The target is NADH dehydrogenase subunit E from bacteria.

Target sequence: MVELCVCIGSSCHIKGSFGVIQAFKQHIEEKSLQDKINFKSSFCMKQCSNAGVAVSVDNVIHQVSPDKAGEFFTAQVMPKV

Starting minibinder sequence: NNFNSYGSKREMKRIAREFRRRAREYKRRARHHPEIVEKVEDVLDIIRYIERELKKPYVSRKQKEYIAFLFGGIHDYLEKIEAEIAAAN

The predicted pose of the binder on its target:
């Protein structure tokens, strides 16, 4: 099971964690991945940057912009499913 | 007593108020530890966002789902914060 966490701390919330979460949720639902992905929110990733919302995939931290969230999911999450 | 109704606006307001009460208590207990207080303030910022959204006359299904997702993260982080307070005091 893949661990997928999106940062919801105040900085990431302002940068658009809502948009990232919605994109990931839509992909999980469309591909019926609920039993393959443990999808959750988190604080305290300590990886806040100008590059985007902090996202963890199996404890590896990435920076994801809301407008690239679909591309990220396909490139970085799907291979691990 | 109806724990199974997480999607109602009324129930979400109740949950947000309880998280705010708990966060304020943790802030008082952590008052001598600025790093822990900062973590609690981050939680309180998200709770304030949730409370503002729930006061609107209409809250979409997508927004309710987002709020429920946020509650999961708040719950987990407050547990970690409480453990940090206990270890620090």

All structures and binding changes described here are computational predictions, not experimental observations.

Problem: Y49, in the binder's second helix, rests against target H13. What does the replacement Y49F do?

Solution: Predicted binding is essentially unchanged, so the starting sequence remains the working design. F49 still meets target H13, and binder I46 picks up target I8. The tyrosine hydroxyl appears to contribute little.

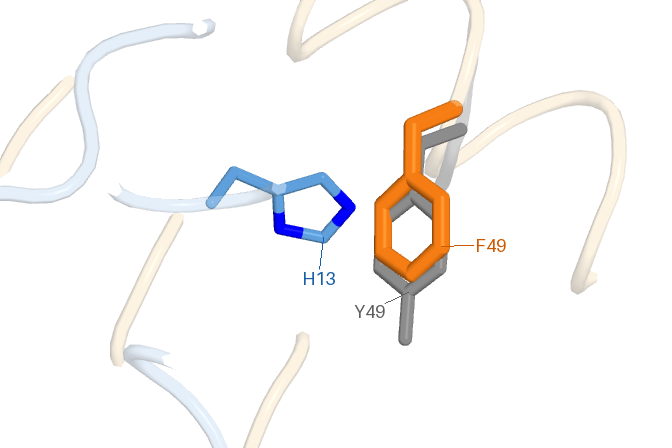
Y49F beside target H13, with the old side chain in gray, the new one in orange and the target in blue. Each close-up shows one of several predicted models, with close polar atoms joined by dashes; the discussion ignores those that don't recur across predictions.

Problem: Binder D45 in helix 2 touches target S10, while G73 in helix 3 makes a backbone hydrogen bond to target S41. How does a mutant with D45E and G73S fare?

Solution: Computed binding goes down sharply, and neither replacement is kept. No reliable bound arrangement emerges, so there are no new contacts to inspect. Both side chains grow, and this pair alone cannot show which is responsible.

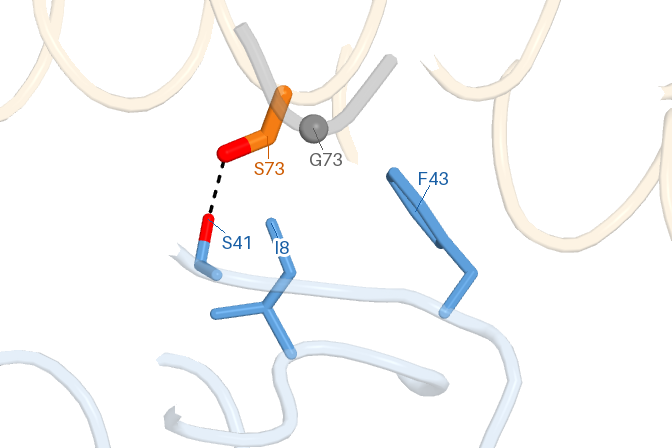
G73S with target I8, S41 and F43.

Problem: Binder F69 in helix 3 lies against target I21, F39, K40 and S41, and its backbone hydrogen-bonds to that serine. What follows from F69K?

Solution: The mutant is predicted to bind far worse and cannot be placed on the target with confidence. Lysine substitutes a flexible, charged chain for a flat ring, probably a poor match for the nonpolar surface of target I21 and F39.

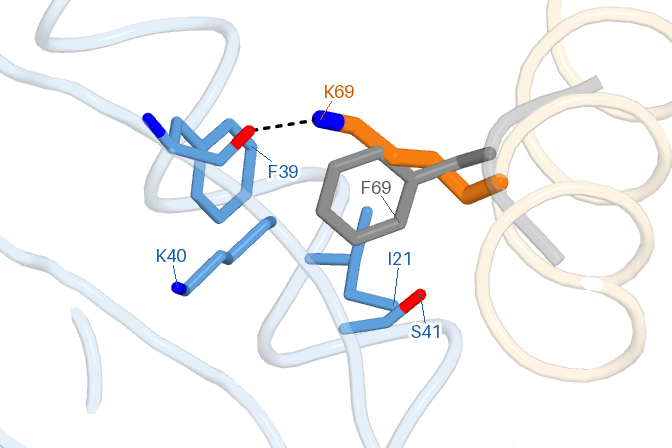
F69K among target I21, F39, K40 and S41.

Problem: Binder Y49 contacts target H13, and E65 in helix 3 forms a salt bridge with target K25. What happens with Y49R and E65R together?

Solution: Computed binding holds level, and the working design stays as it is. R49 keeps the histidine contact. R65 sits near the like charge of target K25, but makes a backbone hydrogen bond to it and a salt bridge with target E29. Binder K62 gains target Q22, while binder D42 loses its hold on target G9 and S10. The gains and losses may cancel.

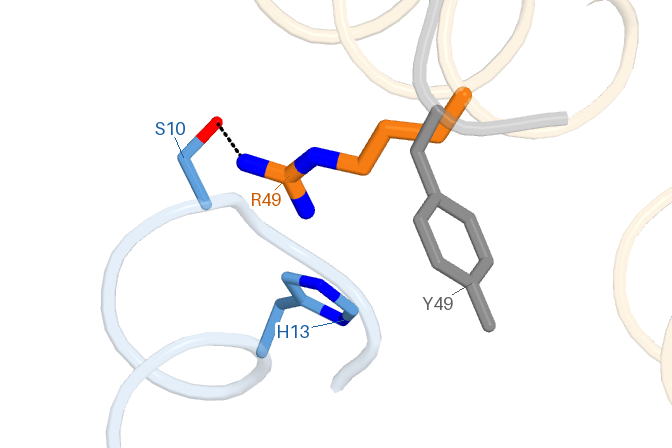
Y49R near target S10 and H13.

Problem: Binder G73 hydrogen-bonds through its backbone to target S41. What does G73S do alone?

Solution: Predicted binding is greatly reduced, with no dependable model of the complex. This replacement could therefore account for the earlier result with D45E. Glycine probably lets helix 3 approach the target's strand so closely that even serine is too large.

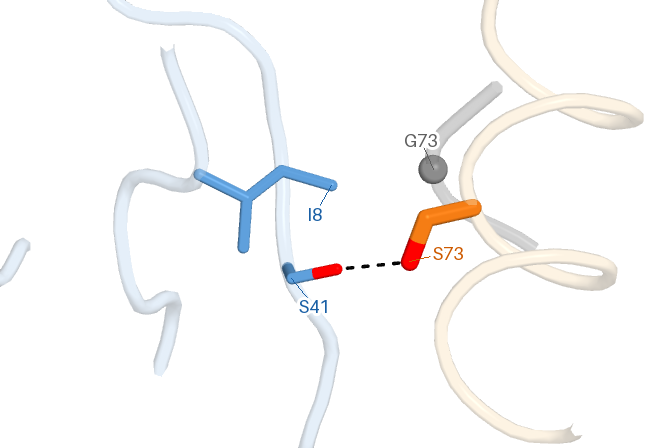
G73S alongside target I8 and S41.

Problem: Binder D42 in helix 2 touches target G9 and F43 and hydrogen-bonds to the backbone and side chain of target S10. How does D42F compare?

Solution: It is computed to be unfavorable and is dropped. F42 lies against target F43 and M45, giving up the glycine contact and the hydrogen bonds. The added nonpolar contact apparently does not repay the loss of polar bonds that a phenyl ring cannot make.

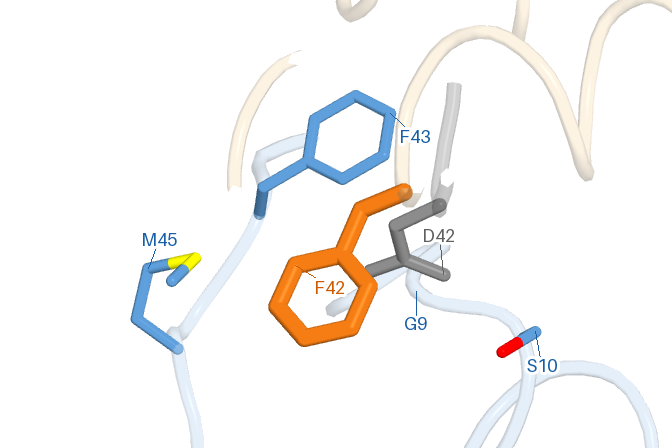
D42F with target G9, S10, F43 and M45.

Problem: Binder L70 in helix 3 leans on target I8. What is the effect of L70A?

Solution: Predicted binding is greatly improved, and this mutant becomes the working design. A70 only grazes target I8 and S41, but binder I46 now reaches target I8 and G9, and binder K62 meets target Q22. Leucine's branched shape may have kept its neighbors from settling against the target. A replacement can matter through contacts that other residues make.

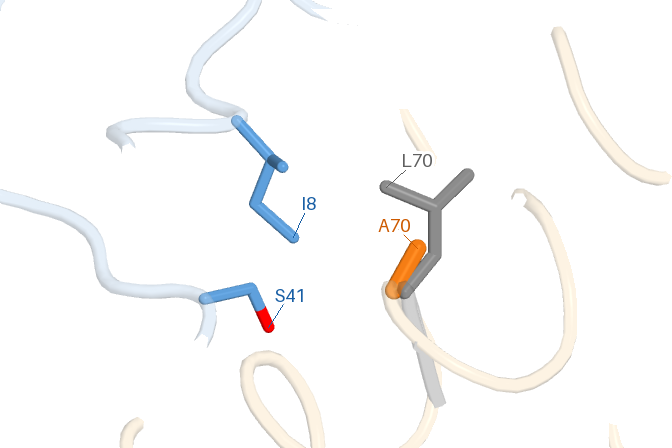
L70A next to target I8 and S41.

Problem: Binder I46 in helix 2 now covers target I8, G9, S10 and H13, and K62 in helix 3 touches target Q22. What comes of I46V with K62H?

Solution: Predicted binding stays about the same, so the pair is not adopted. V46 contacts target I8, G9 and F43, and H62 hydrogen-bonds to target Q22. Binder D45 and Y66 lose their contacts with target S10 and H13, respectively. Valine seems to preserve enough nonpolar contact, though the new hydrogen bond could be masking a cost.

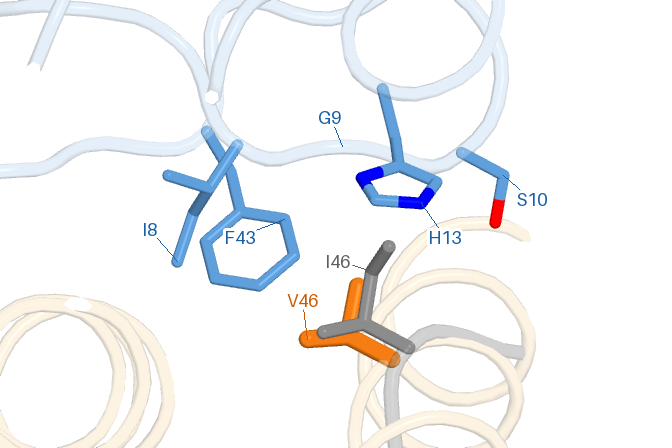
I46V amid target I8, G9, S10, H13 and F43.

Problem: Binder I74 in helix 3 sits against target F43. How does the design respond to I74Y?

Solution: Computed binding goes down, and isoleucine stays. Y74 reaches target I8 as well as F43, but binder I46 loses target I8 and G9, and binder D45 loses target S10. The larger ring seems to gain its contact at the expense of helix 2.

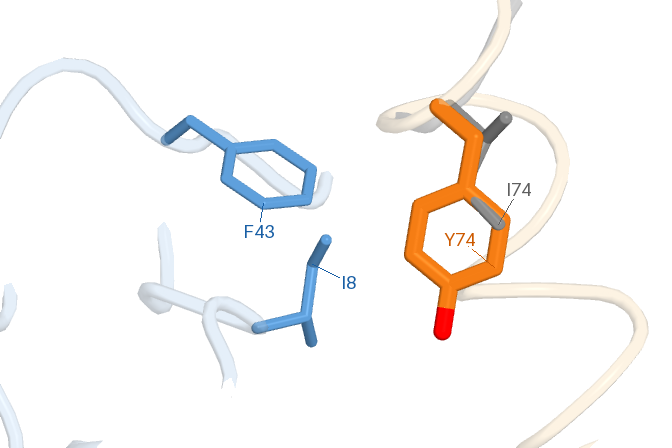
I74Y with target I8 and F43.

Problem: Binder I46 spans target I8, G9, S10 and H13. What does I46Y change?

Solution: The replacement is predicted to diminish binding severely. Y46 touches target I8, H13 and F43, but leaves the target's loop residues G9 and S10. Binder D42 also loses its contact and hydrogen bonds there. Since valine was tolerated in a paired mutant, a likely explanation is that tyrosine's bulk pushes the helix off this loop.

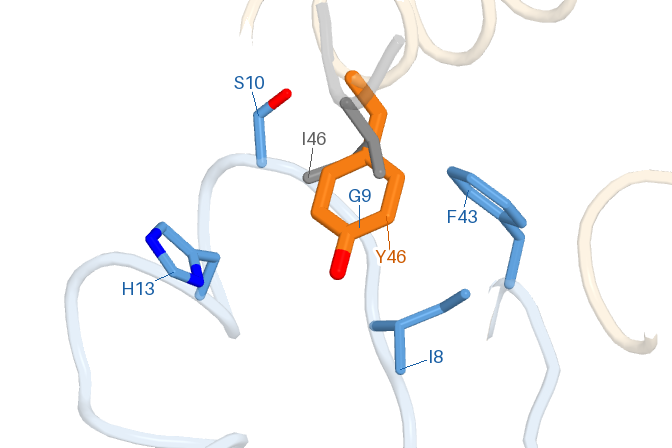
I46Y surrounded by target I8, G9, S10, H13 and F43.

Problem: Binder A70 makes only glancing contact with target I8 and S41. Where does A70Y lead?

Solution: Predicted binding is about unchanged, and alanine is retained. Y70 meets target I8, H13, F18 and I21 and hydrogen-bonds to the histidine, while binder D45 and K62 lose target S10 and Q22. Size alone thus cannot explain why leucine did less well here. Tyrosine may find room in a different direction and make enough contacts to offset those it disturbs.

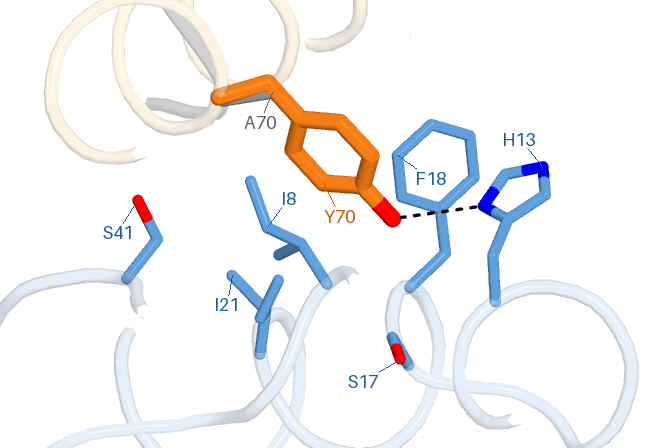
A70Y with target I8, H13, S17, F18, I21 and S41.

Problem: Binder D45 rests on target S10. Does D45S make a difference?

Solution: Computed binding hardly moves, and the working design keeps aspartate. The shorter serine only brushes target S10, which suggests that neither this contact nor the negative charge matters much.

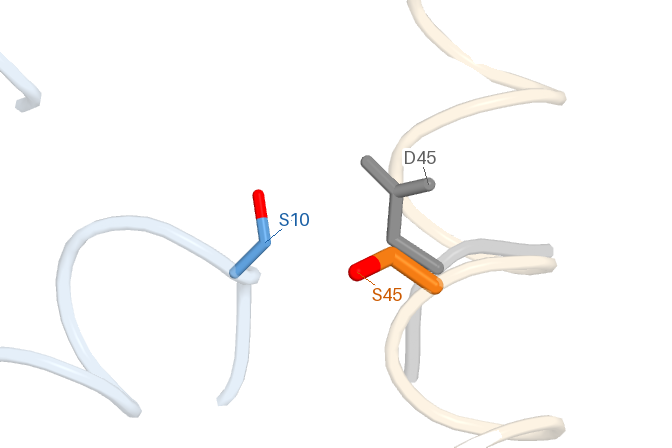
D45S beside target S10.

Problem: Binder Y77 in helix 3 contacts target F43. What results from Y77L?

Solution: The mutant is predicted to bind about as well and is not carried forward. Leucine maintains the contact with target F43, so an aromatic ring seems unnecessary at this position.

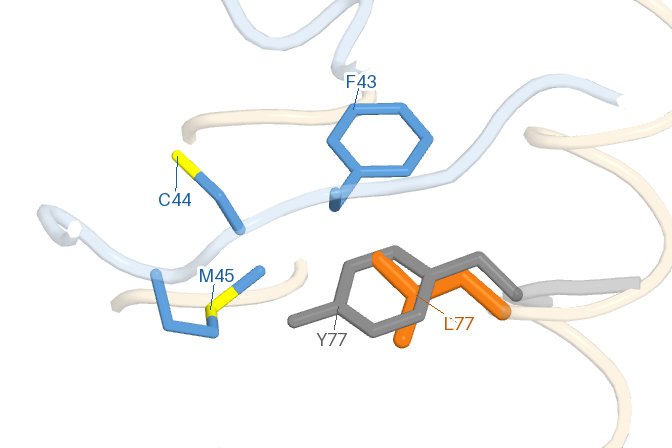
Y77L near target F43, C44 and M45.

Problem: Binder Y49 touches target H13, while binder F69 nestles against target I21, F39, K40 and S41. How do Y49S and F69Y perform together?

Solution: Predicted binding is strongly reduced, and both are discarded. S49 scarcely reaches target H13. Y69 retains the old contacts, adds target I8 and makes hydrogen bonds to the target backbone at V6, K40 and S41. Burying a hydroxyl may cost more than those bonds return, or the weakened histidine contact may be to blame. Neither replacement is tested alone.

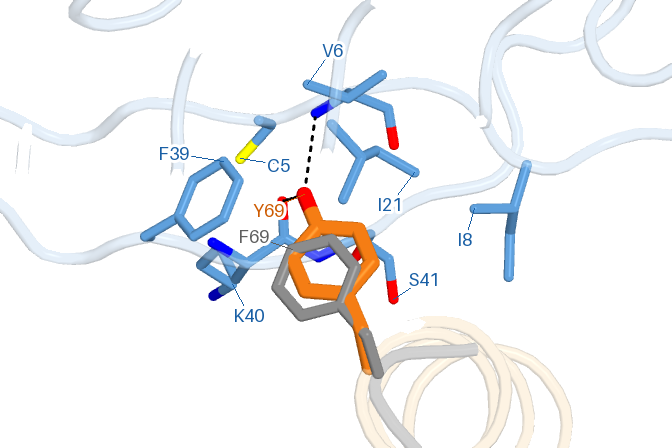
F69Y among target C5, V6, I8, I21, F39, K40 and S41.

Problem: Y58, in a binder loop, has no lasting contact with the target, and binder Y77 lies against target F43. What do Y58F and Y77Q do?

Solution: The pair is predicted to boost binding, and both join L70A in the working design. F58 still makes no steady contact, Q77 still touches target F43, and binder Y66 loses its contact with target H13. These contacts do not explain the gain, and neither replacement can be credited separately.

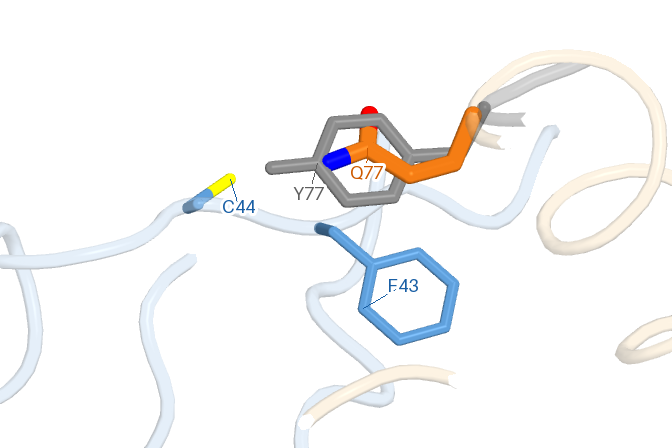
Y77Q with target F43 and C44.

Problem: Binder Y49 still rests against target H13 in the new working design. How does Y49F behave in this setting?

Solution: Computed binding is again level, so tyrosine stays. F49 holds the histidine contact, and binder K39 gains one with target M45 to no evident benefit. As before, the hydroxyl looks dispensable.

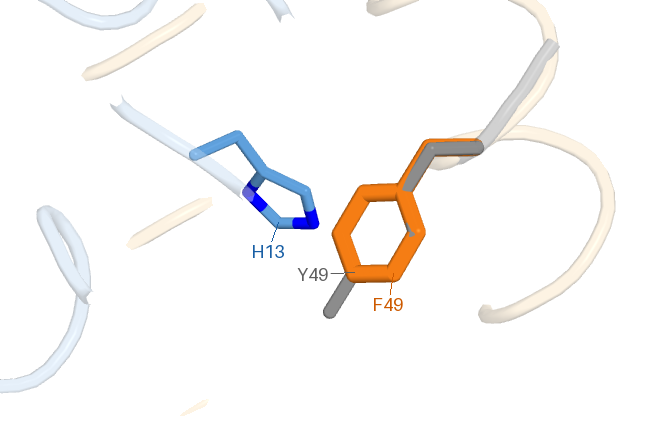
Y49F next to target H13.

Problem: Binder H75 in helix 3 has no stable target partner, whereas binder Y49 has target H13. What happens when H75Y accompanies Y49F?

Solution: The combination is computed to be neutral and is left out. The contacts match those of Y49F alone, including binder K39 against target M45. Y75 does not engage the target, which probably explains why it adds nothing.

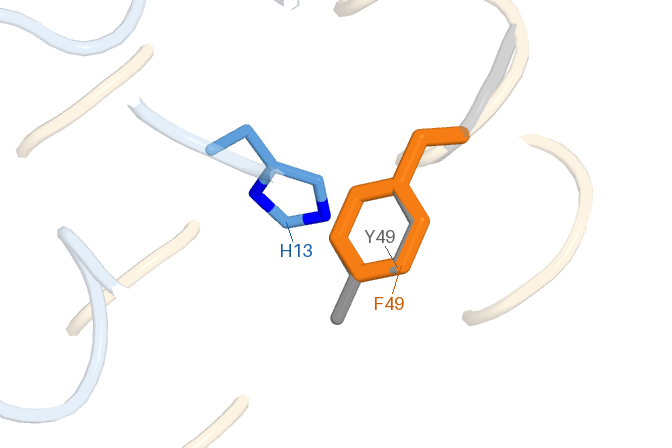
Y49F, from the paired mutant, with target H13.

Problem: Neither P57 in the binder's loop nor R61 in helix 3 consistently touches the target. What is the effect of P57E with R61E?

Solution: Predicted binding is effectively unchanged, and the working design stands. Neither glutamate finds a steady partner, so the shift toward negative charge is probably too far from the target to matter.

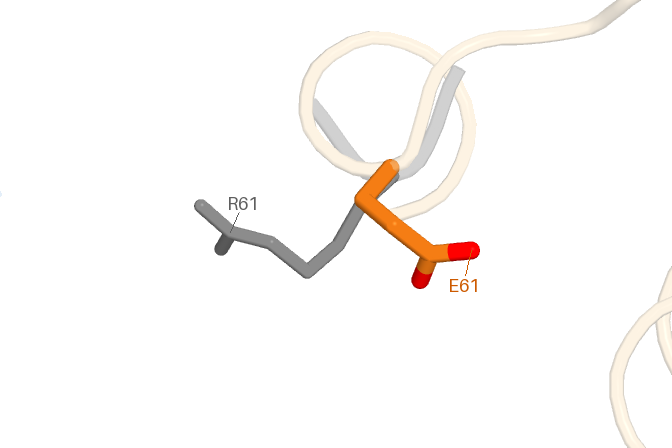
R61E, with no target residue close enough to be drawn.

Problem: Binder D42 touches target G9 and hydrogen-bonds to target S10, while Y66 in helix 3 lies against target F18 and I21. How does a mutant with D42M and Y66V fare?

Solution: It is predicted to bind worse and is not kept. M42 retains target G9 without the hydrogen bonds, and V66 contacts target F18, I21 and Q22. The binder shifts: its I46 leaves target G9 and H13 and, along with its Y49, meets target I14. Binder D45 trades target S10 for a hydrogen bond to target S11. Losing the aspartate's bonds is a plausible cause, as with D42F, but the smaller side chain at 66 may contribute.

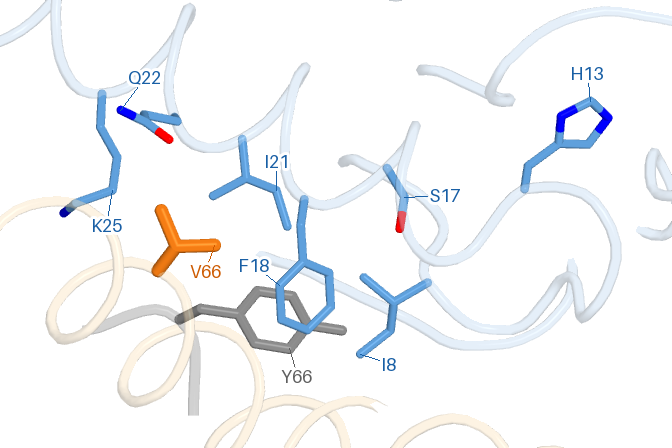
Y66V with target I8, H13, S17, F18, I21, Q22 and K25.

The best design overall carries L70A, Y58F and Y77Q. It is predicted to bind far better than the starting minibinder, and its interface is modelled with confidence.

Final sequence: NNFNSYGSKREMKRIAREFRRRAREYKRRARHHPEIVEKVEDVLDIIRYIERELKKPFVSRKQKEYIAFAFGGIHDQLEKIEAEIAAAN

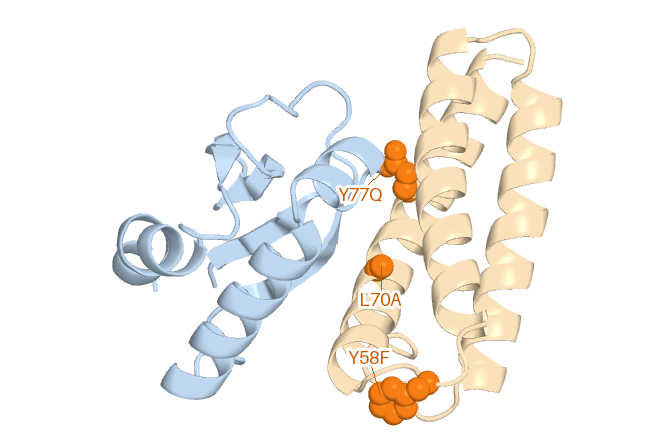
The whole final complex, with the target in pale blue, the binder in pale orange and the side chains that differ from the start as orange spheres.

For this target, the predictions favor a close fit along binder helices 2 and 3. On helix 2, they favor aspartate at 42, hydrogen-bonding to target S10, and a compact, branched nonpolar residue at 46, against target I8 and G9. On helix 3, they favor glycine at 73 beside target S41, phenylalanine at 69 against target I21 and F39, and isoleucine at 74 against target F43. At binder position 70, alanine does much better than leucine, and tyrosine does about as well as alanine. Binder Y66 covers target F18 and I21, though its contribution is never isolated.

Binder positions 45, 49, 62, 65 and 77 accept at least some variation, and the computed benefit of Q77 is known only together with F58. The predictions argue against serine at 73, lysine at 69, tyrosine at 46 or 74, nonpolar replacements at 42, and the pairing of Y49S with F69Y. Extra contacts from one side chain are a poor guide to predicted binding here, so each replacement is best judged by what happens to its neighbors as well.